Target, phosphoglucomutase from Eubacteriales: MFVEKLNKKPSGVYIIEEEKDIVNGIWEGFLDHDNVNHQSISIYTEPKFTGEKVDNYFISTPSETPWKTHLKVFSKSEKIYIVYETTGDQVEAEDINSINQRFDDYRENGVIDGGYFIRDGDM

Starting nanobody, numbered sequentially along the chain: QVQLQESGGGLVQAGGSLRLSCAASGNTFSIFIMGWYRQAPGKEREFVAGILSTLTNYADSVKGRFTISRDNAKNTVYLQMNSLKPEDTAVYYCAATVRGDPGEYWGQGTQVTVSS

Co-folded model of the target and the binder:
Amino acid sequence: MFVEKLNKKPSGVYIIEEEKDIVNGIWEGFLDHDNVNHQSISIYTEPKFTGEKVDNYFISTPSETPWKTHLKVFSKSEKIYIVYETTGDQVEAEDINSINQRFDDYRENGVIDGGYFIRDGDM
Amino acid sequence: QVQLQESGGGLVQAGGSLRLSCAASGNTFSIFIMGWYRQAPGKEREFVAGILSTLTNYADSVKGRFTISRDNAKNTVYLQMNSLKPEDTAVYYCAATVRGDPGEYWGQGTQVTVSS
Repeated sequence: MFVEKLNKKPSGVYIIEEEKDIVNGIWEGFLDHDNVNHQSISIYTEPKFTGEKVDNYFISTPSETPWKTHLKVFSKSEKIYIVYETTGDQVEAEDINSINQRFDDYRENGVIDGGYFIRDGDM
Repeated sequence: QVQLQESGGGLVQAGGSLRLSCAASGNTFSIFIMGWYRQAPGKEREFVAGILSTLTNYADSVKGRFTISRDNAKNTVYLQMNSLKPEDTAVYYCAATVRGDPGEYWGQGTQVTVSS
């Protein structure tokens, strides 16, 4: 499935909140968006920056994909809410390849030209 | 380093209004989220209202009665409290989340007392 990406902003930032489930006291994974301002990351036990602040977490960045942000968060809460700023997502080769594949699939399987629409002059 | 100073608390009759102020000083450019919390005697501290950029959020118990706002030029956040009830009696604390710091900064609190 293609994950909806954020266009880069010419100025300003997106403010994002992500809900994550704590399993066995831990949530670990990548944030949904790229180019996160690591200093803006704020984690809460209730949505919309409410509840208690969670301060037991680690931030890392893969060397090969430095635009991605990985977190490991420790909490006794069942859910956490991660708030952060991003300037928008990085376009990657797989994004382009996935679009091409979906166009190829559409051409093979989702065509209406043999279906219900017949325009004058196109027959 | 951020310092927070609340003001505007006091004694008010039920149905009245108060406006709390929280002045921030120090490295105020790093402030990301500001909010108000309150603690009544014998109870745990609870969220009242928060502001992040233009986004605001309120506890259900104060929605429609309280309004949070921010004056960036003065580095000050306000809590306009209308239609006050005795249940709103508490020490009100200002809090700030600062970029790069996983903890929170707190003011010393201001007492609000609502009499019947």

All structures and binding outcomes here are predictions from a modeled interface, not measurements.

The first mutant, I33T in CDR1, was predicted to bind more weakly than the starting design, which remained the reference. Ile33 had rested against the target's Tyr44 and Phe49, whereas the mutant could not be placed reliably. Threonine is probably too small and polar for that aromatic patch.

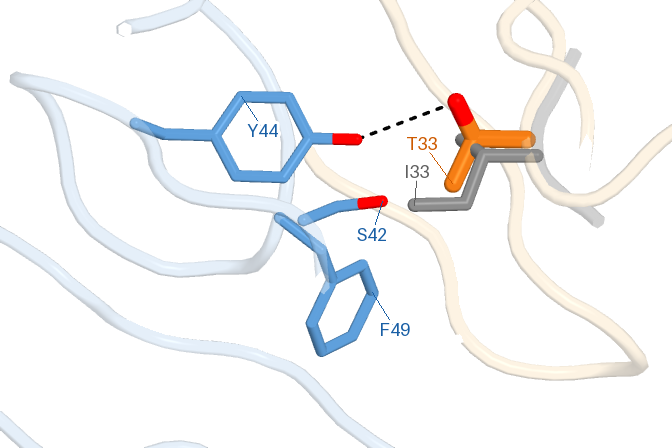
I33T beside target Ser42, Tyr44 and Phe49, with the old side chain gray, the new one orange and target residues blue. Only one of the repeated predictions is pictured each time, with dashes for its possible hydrogen bonds; the text counts only contacts that most of the models share.

D101K in CDR3 was predicted to improve binding greatly, and the mutant became the reference. Either residue hydrogen-bonded to target Lys53 through its backbone. The Gly103 backbone gained a bond to target Asp55, while Pro102 lost its contacts with target Lys53 and Tyr57, and Glu104 eased away from Lys53. A positive charge may suit a loop near Asp55, but the contacts do not explain so large a gain.

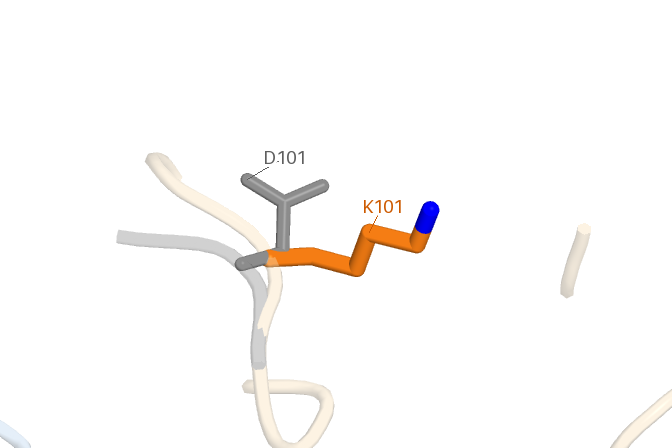
D101K, with no target residue near enough to be drawn.

With S53R+R99P, the nanobody was far less likely to bind, by the model. Ser53 in CDR2 had only grazed target Ile15, while Arg99 in CDR3 had lain against target Gln39 and formed a salt bridge with Glu85. No dependable complex emerged, so the cause remained unclear.

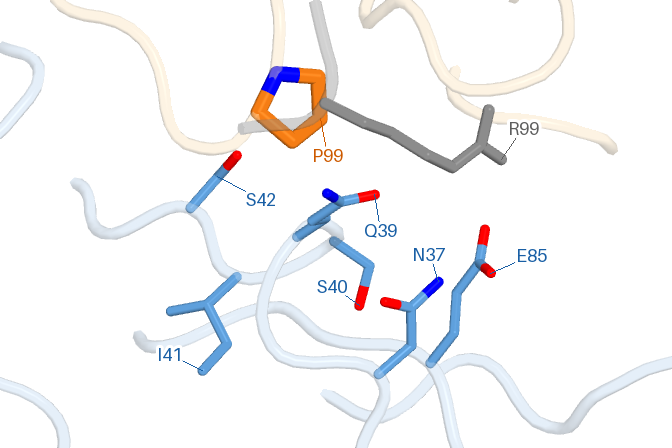
R99P with target Asn37, Gln39, Ser40, Ile41, Ser42 and Glu85.

The CDR2 mutant G50W+T54L+N57I was predicted to bind much more weakly and had no well-defined pose. In the reference, Gly50 brushed target Phe49, Thr54 made no lasting contact, and Asn57 lay against target Lys48 and Phe49, hydrogen-bonding to the Lys48 backbone. An isoleucine side chain cannot make that bond, and tryptophan may have crowded Phe49.

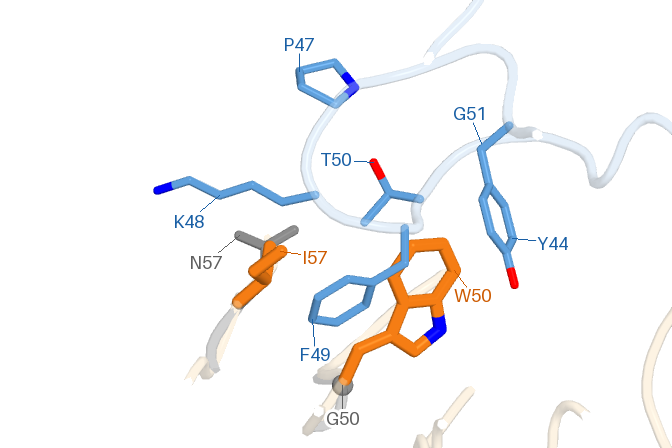
N57I and G50W laid onto the reference pose, with target Tyr44, Pro47, Lys48, Phe49, Thr50 and Gly51.

G50Q+T54Y+L55F, also in CDR2, was predicted to impair binding severely. Leu55 had touched target Ile15, and Gly50 had sat at the edge of target Phe49. The model found no convincing fit for the mutant, perhaps because three larger side chains overfilled the space around the loop.

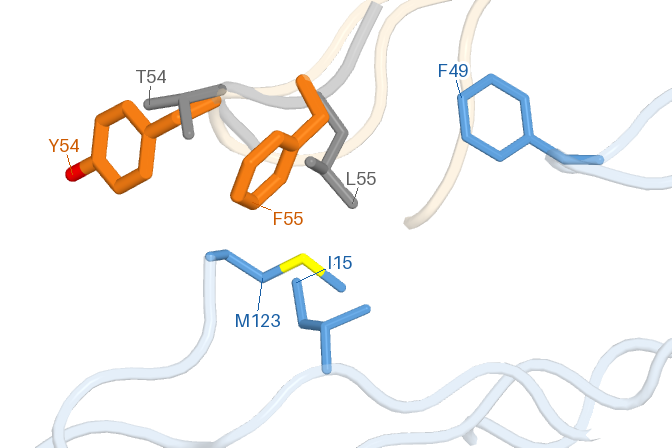
L55F and T54Y laid onto the reference pose, with target Ile15, Phe49 and Met123.

T97D+E104M in CDR3 was predicted to bind more tightly, and both replacements were carried forward. Thr97 had hydrogen-bonded to target Tyr44. Asp97 kept that bond, added one to Ser42 and formed a salt bridge with the target's Lys53. Met104 settled against the same lysine, which Glu104 had hardly reached. The pair plausibly suited both the charged tip and the hydrocarbon stem of Lys53, though their shares were not separated.

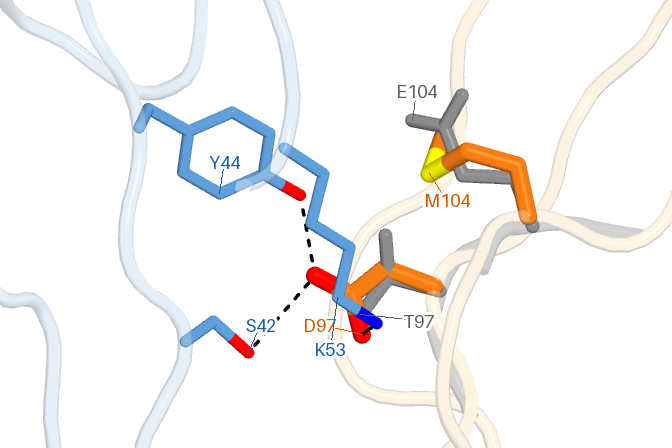
T97D and E104M with target Ser42, Tyr44 and Lys53.

By the model, G50H made binding far less likely. Where glycine had only skimmed target Phe49, His50 pressed against it and hydrogen-bonded to its backbone. These added contacts do not explain the loss, although the position may need glycine's small size or backbone freedom.

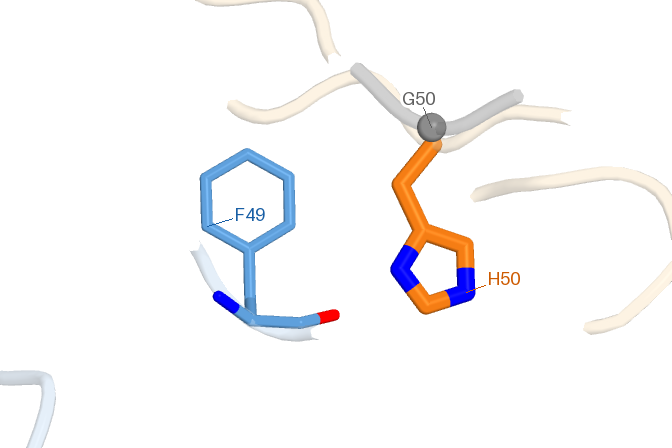
G50H next to target Phe49.

Much weaker binding was predicted for I33H+D97T+G103N, which could not be positioned with confidence. It put a polar ring at the target's Tyr44 and Phe49, removed the charge paired with target Lys53, and replaced a glycine whose backbone bonded to Lys53 and Asp55. Any of these could have contributed.

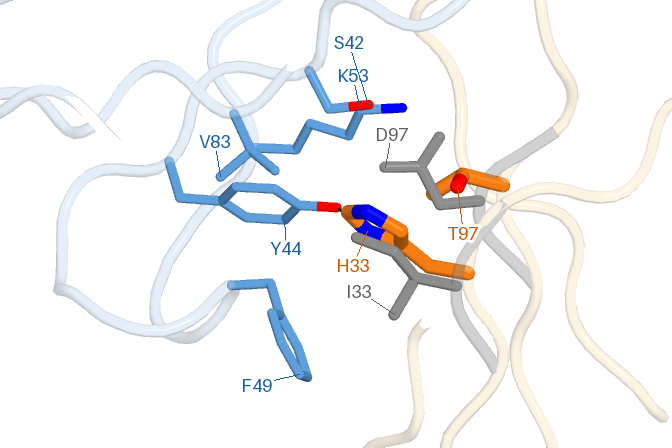
D97T and I33H with target Ser42, Tyr44, Phe49, Lys53 and Val83.

D97Q+P102A was predicted to impair binding greatly and gave no trustworthy complex. Glutamine is neutral and longer than aspartate, so it probably fitted poorly among the target's Ser42, Tyr44 and Lys53. Alanine also removed the proline ring that had leaned on target Asp55.

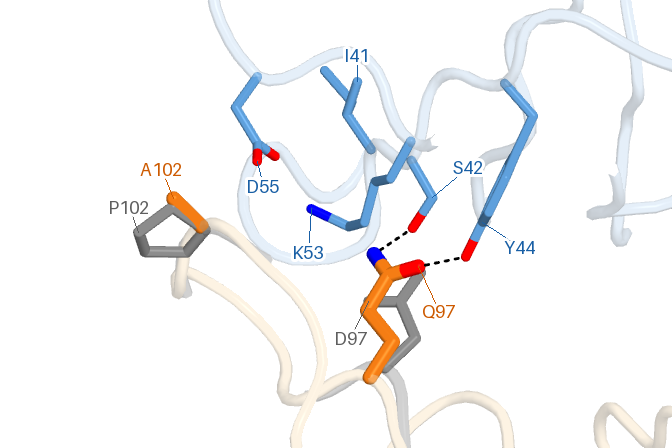
D97Q and P102A with target Ile41, Ser42, Tyr44, Lys53 and Asp55.

The mutant S53R+R99P+P102V was more likely to bind, by the model, and became the reference. The binder's Arg53 stretched across target Val13 and Ile15 and took over the salt bridge to Glu85 from Arg99. Pro99 sat against target Gln39 and Ser40, and Val102 kept the contact with target Asp55. The binder's Leu55 now met Ile15 and its Val98 backbone bonded to target Lys53, while Gly100 lost its backbone bond to Gln39. Since S53R+R99P had fared badly before, its effect apparently depended on Val102, on the intervening T97D+E104M, or on both.

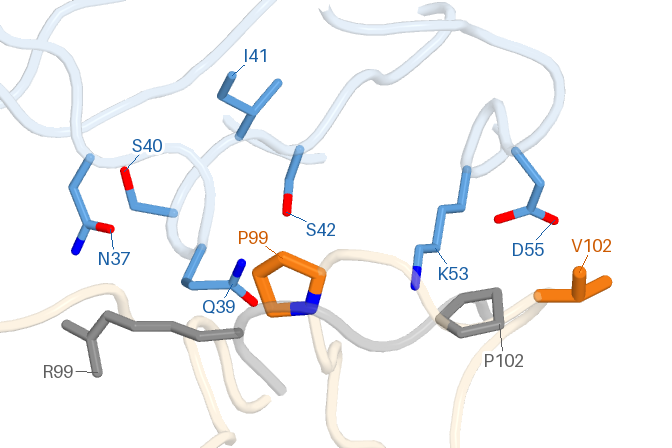
R99P and P102V with target Asn37, Gln39, Ser40, Ile41, Ser42, Lys53 and Asp55.

R53Y was predicted to bind far more weakly. Tyrosine still touched target Ile15, but it missed Val13 and offered Glu85 a hydrogen bond in place of a salt bridge. The binder's Phe32 also lost contact with target Ser40, Ser42 and Val83, although Asp97 gained packing against Tyr44. Arginine's charge and reach both seemed to matter.

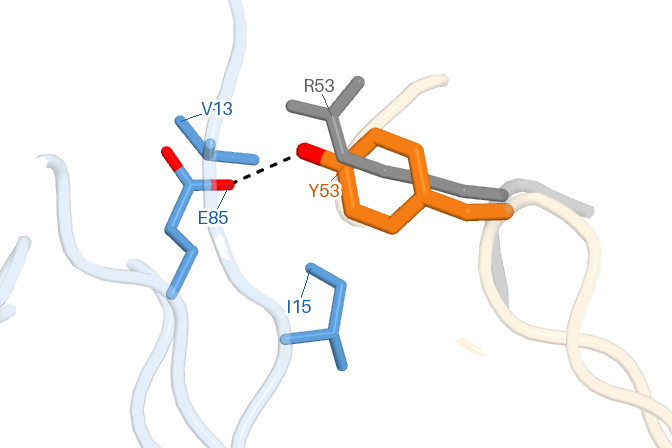
R53Y with target Val13, Ile15 and Glu85.

For N57D+K101R, the model predicted sharply impaired binding. Asp57 stayed against target Lys48 and Phe49 but lost the bond to the Lys48 backbone, probably because aspartate lacks asparagine's amide donor. Arg101 kept its backbone bond to target Lys53. That made N57D the likelier cause, though it was not tested alone.

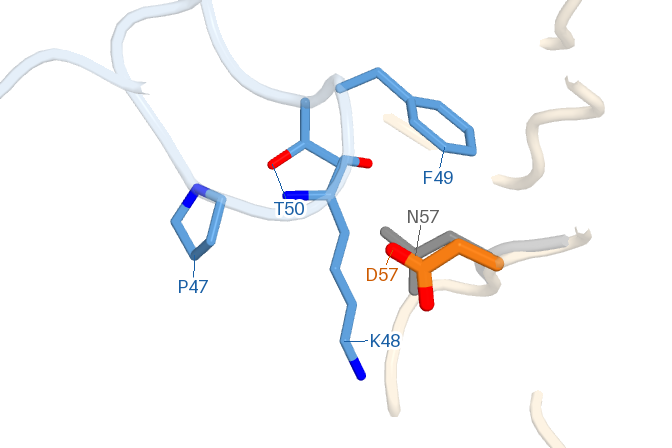
N57D with target Pro47, Lys48, Phe49 and Thr50.

I33H+R53S+V102P left the nanobody much less likely to bind, by the model. His33 retained the contacts with target Tyr44 and Phe49 and added a hydrogen bond to Tyr44. However, Ser53 gave up target Val13 and Glu85 and scarcely reached Ile15, while Pro102 only brushed target Asp55. Those losses may account for the result, but histidine could have contributed too.

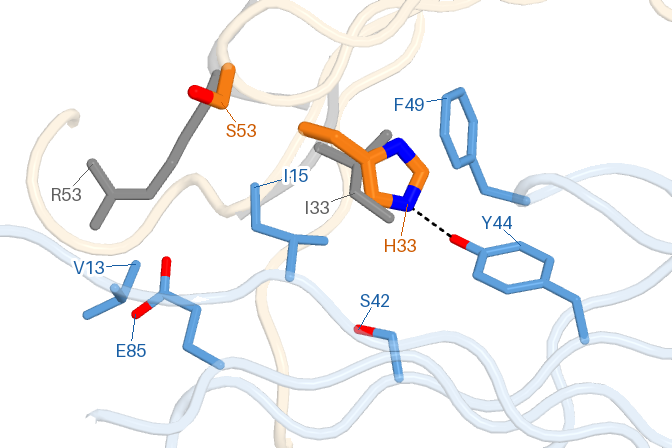
I33H and R53S with target Val13, Ile15, Ser42, Tyr44, Phe49 and Glu85.

F32Y+V98I was predicted to impair binding. Phe32 in CDR1 had nestled among target Ser40, Ser42, Val83 and Glu85, whereas Tyr32 held no stable contact, suggesting little room for its hydroxyl. Ile98 preserved the backbone bond to target Lys53. The binder's Ile33, Arg53 and Pro99 lost touch with Tyr44, Val13 and Gln39, respectively, while Asp97 gained packing against Tyr44.

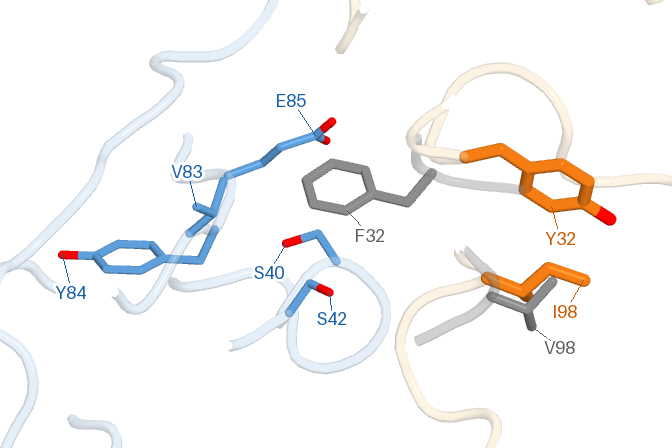
F32Y and V98I with target Ser40, Ser42, Val83, Tyr84 and Glu85.

On its own, D97T was predicted to bind much more weakly, with no reliable pose. This reversion isolated the value of Asp97, which most likely lay in its carboxylate linking the target's Ser42, Tyr44 and Lys53.

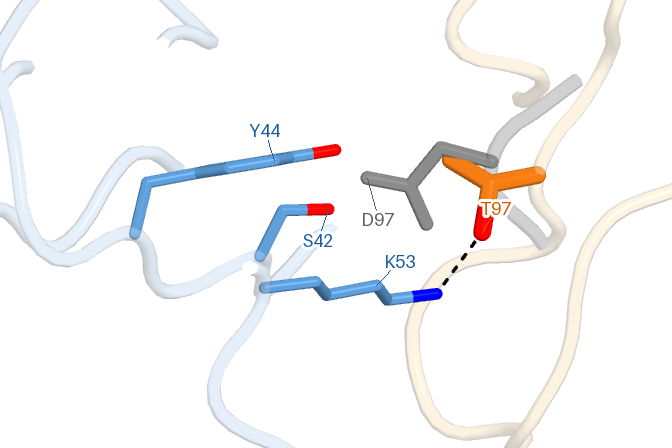
D97T with target Ser42, Tyr44 and Lys53.

The model judged F32P+L52M+G103Y far less likely to bind and could not settle on a complex. The mutant lost the Phe32 ring, changed the leucine touching target Ile15 and Phe49, and added bulk where the CDR3 backbone met target Lys53 and Asp55. These effects could not be told apart.

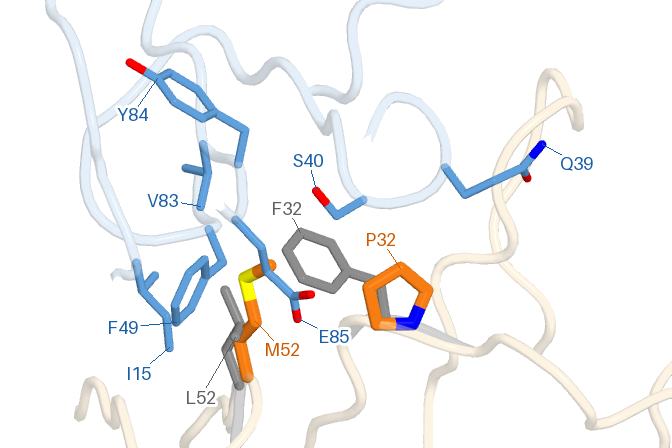
L52M and F32P with target Ile15, Gln39, Ser40, Phe49, Val83, Tyr84 and Glu85.

N57K+G103S was predicted to impair binding strongly, and its placement was uncertain. Lys57 may have sacrificed the bond to target Lys48 while bringing like charges together. Serine may have disturbed the backbone shape that let Gly103 bond to target Lys53 and Asp55.

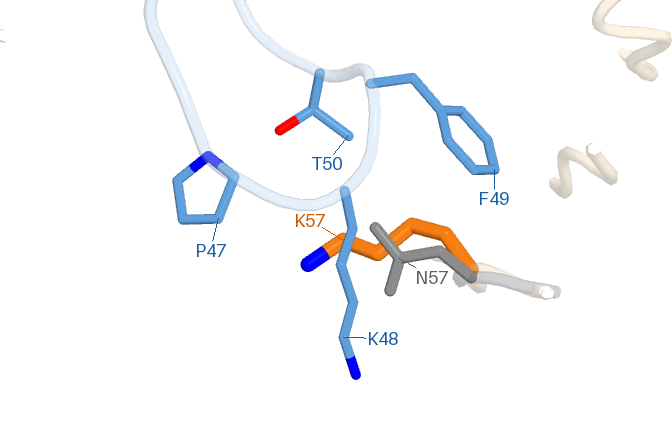
N57K with target Pro47, Lys48, Phe49 and Thr50.

The best design overall carried S53R+T97D+R99P+D101K+P102V+E104M. It had a confidently modeled interface and was predicted to bind far more tightly than the start.

Final sequence: QVQLQESGGGLVQAGGSLRLSCAASGNTFSIFIMGWYRQAPGKEREFVAGILRTLTNYADSVKGRFTISRDNAKNTVYLQMNSLKPEDTAVYYCAADVPGKVGMYWGQGTQVTVSS

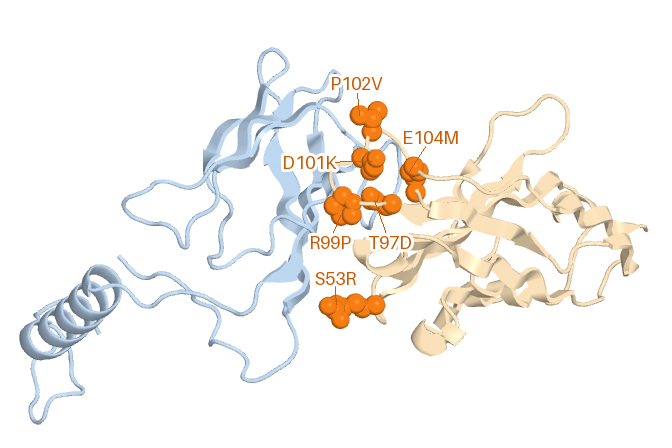
The whole final complex, with the target pale blue, the binder pale orange and side chains that differ from the start as orange spheres.

The predictions favored a binder with hydrophobic side chains on the target's strands and adjoining loops: Phe32 by Ser42 and Val83, Ile33 on Tyr44 and Phe49, and Leu52 and Leu55 on Ile15. Framework Phe47 touched target Thr50 but was never varied. The preferred polar anchors were Asp97 for the target's Ser42, Tyr44 and Lys53, Arg53 for its Glu85, and Asn57 for its Lys48 backbone. CDR3 held target Lys53 and Asp55 through backbone bonds and packing by Val102 and Met104, and did much better with lysine than aspartate at 101.

The predictions argued against enlarging the binder's Gly50, putting threonine at 33, or removing the charge of Arg53 or Asp97. Replacements of Phe32, Asn57 and Gly103 also fared poorly, though they were tried only in combinations, and Arg53 with Pro99 was favored only alongside other CDR3 changes.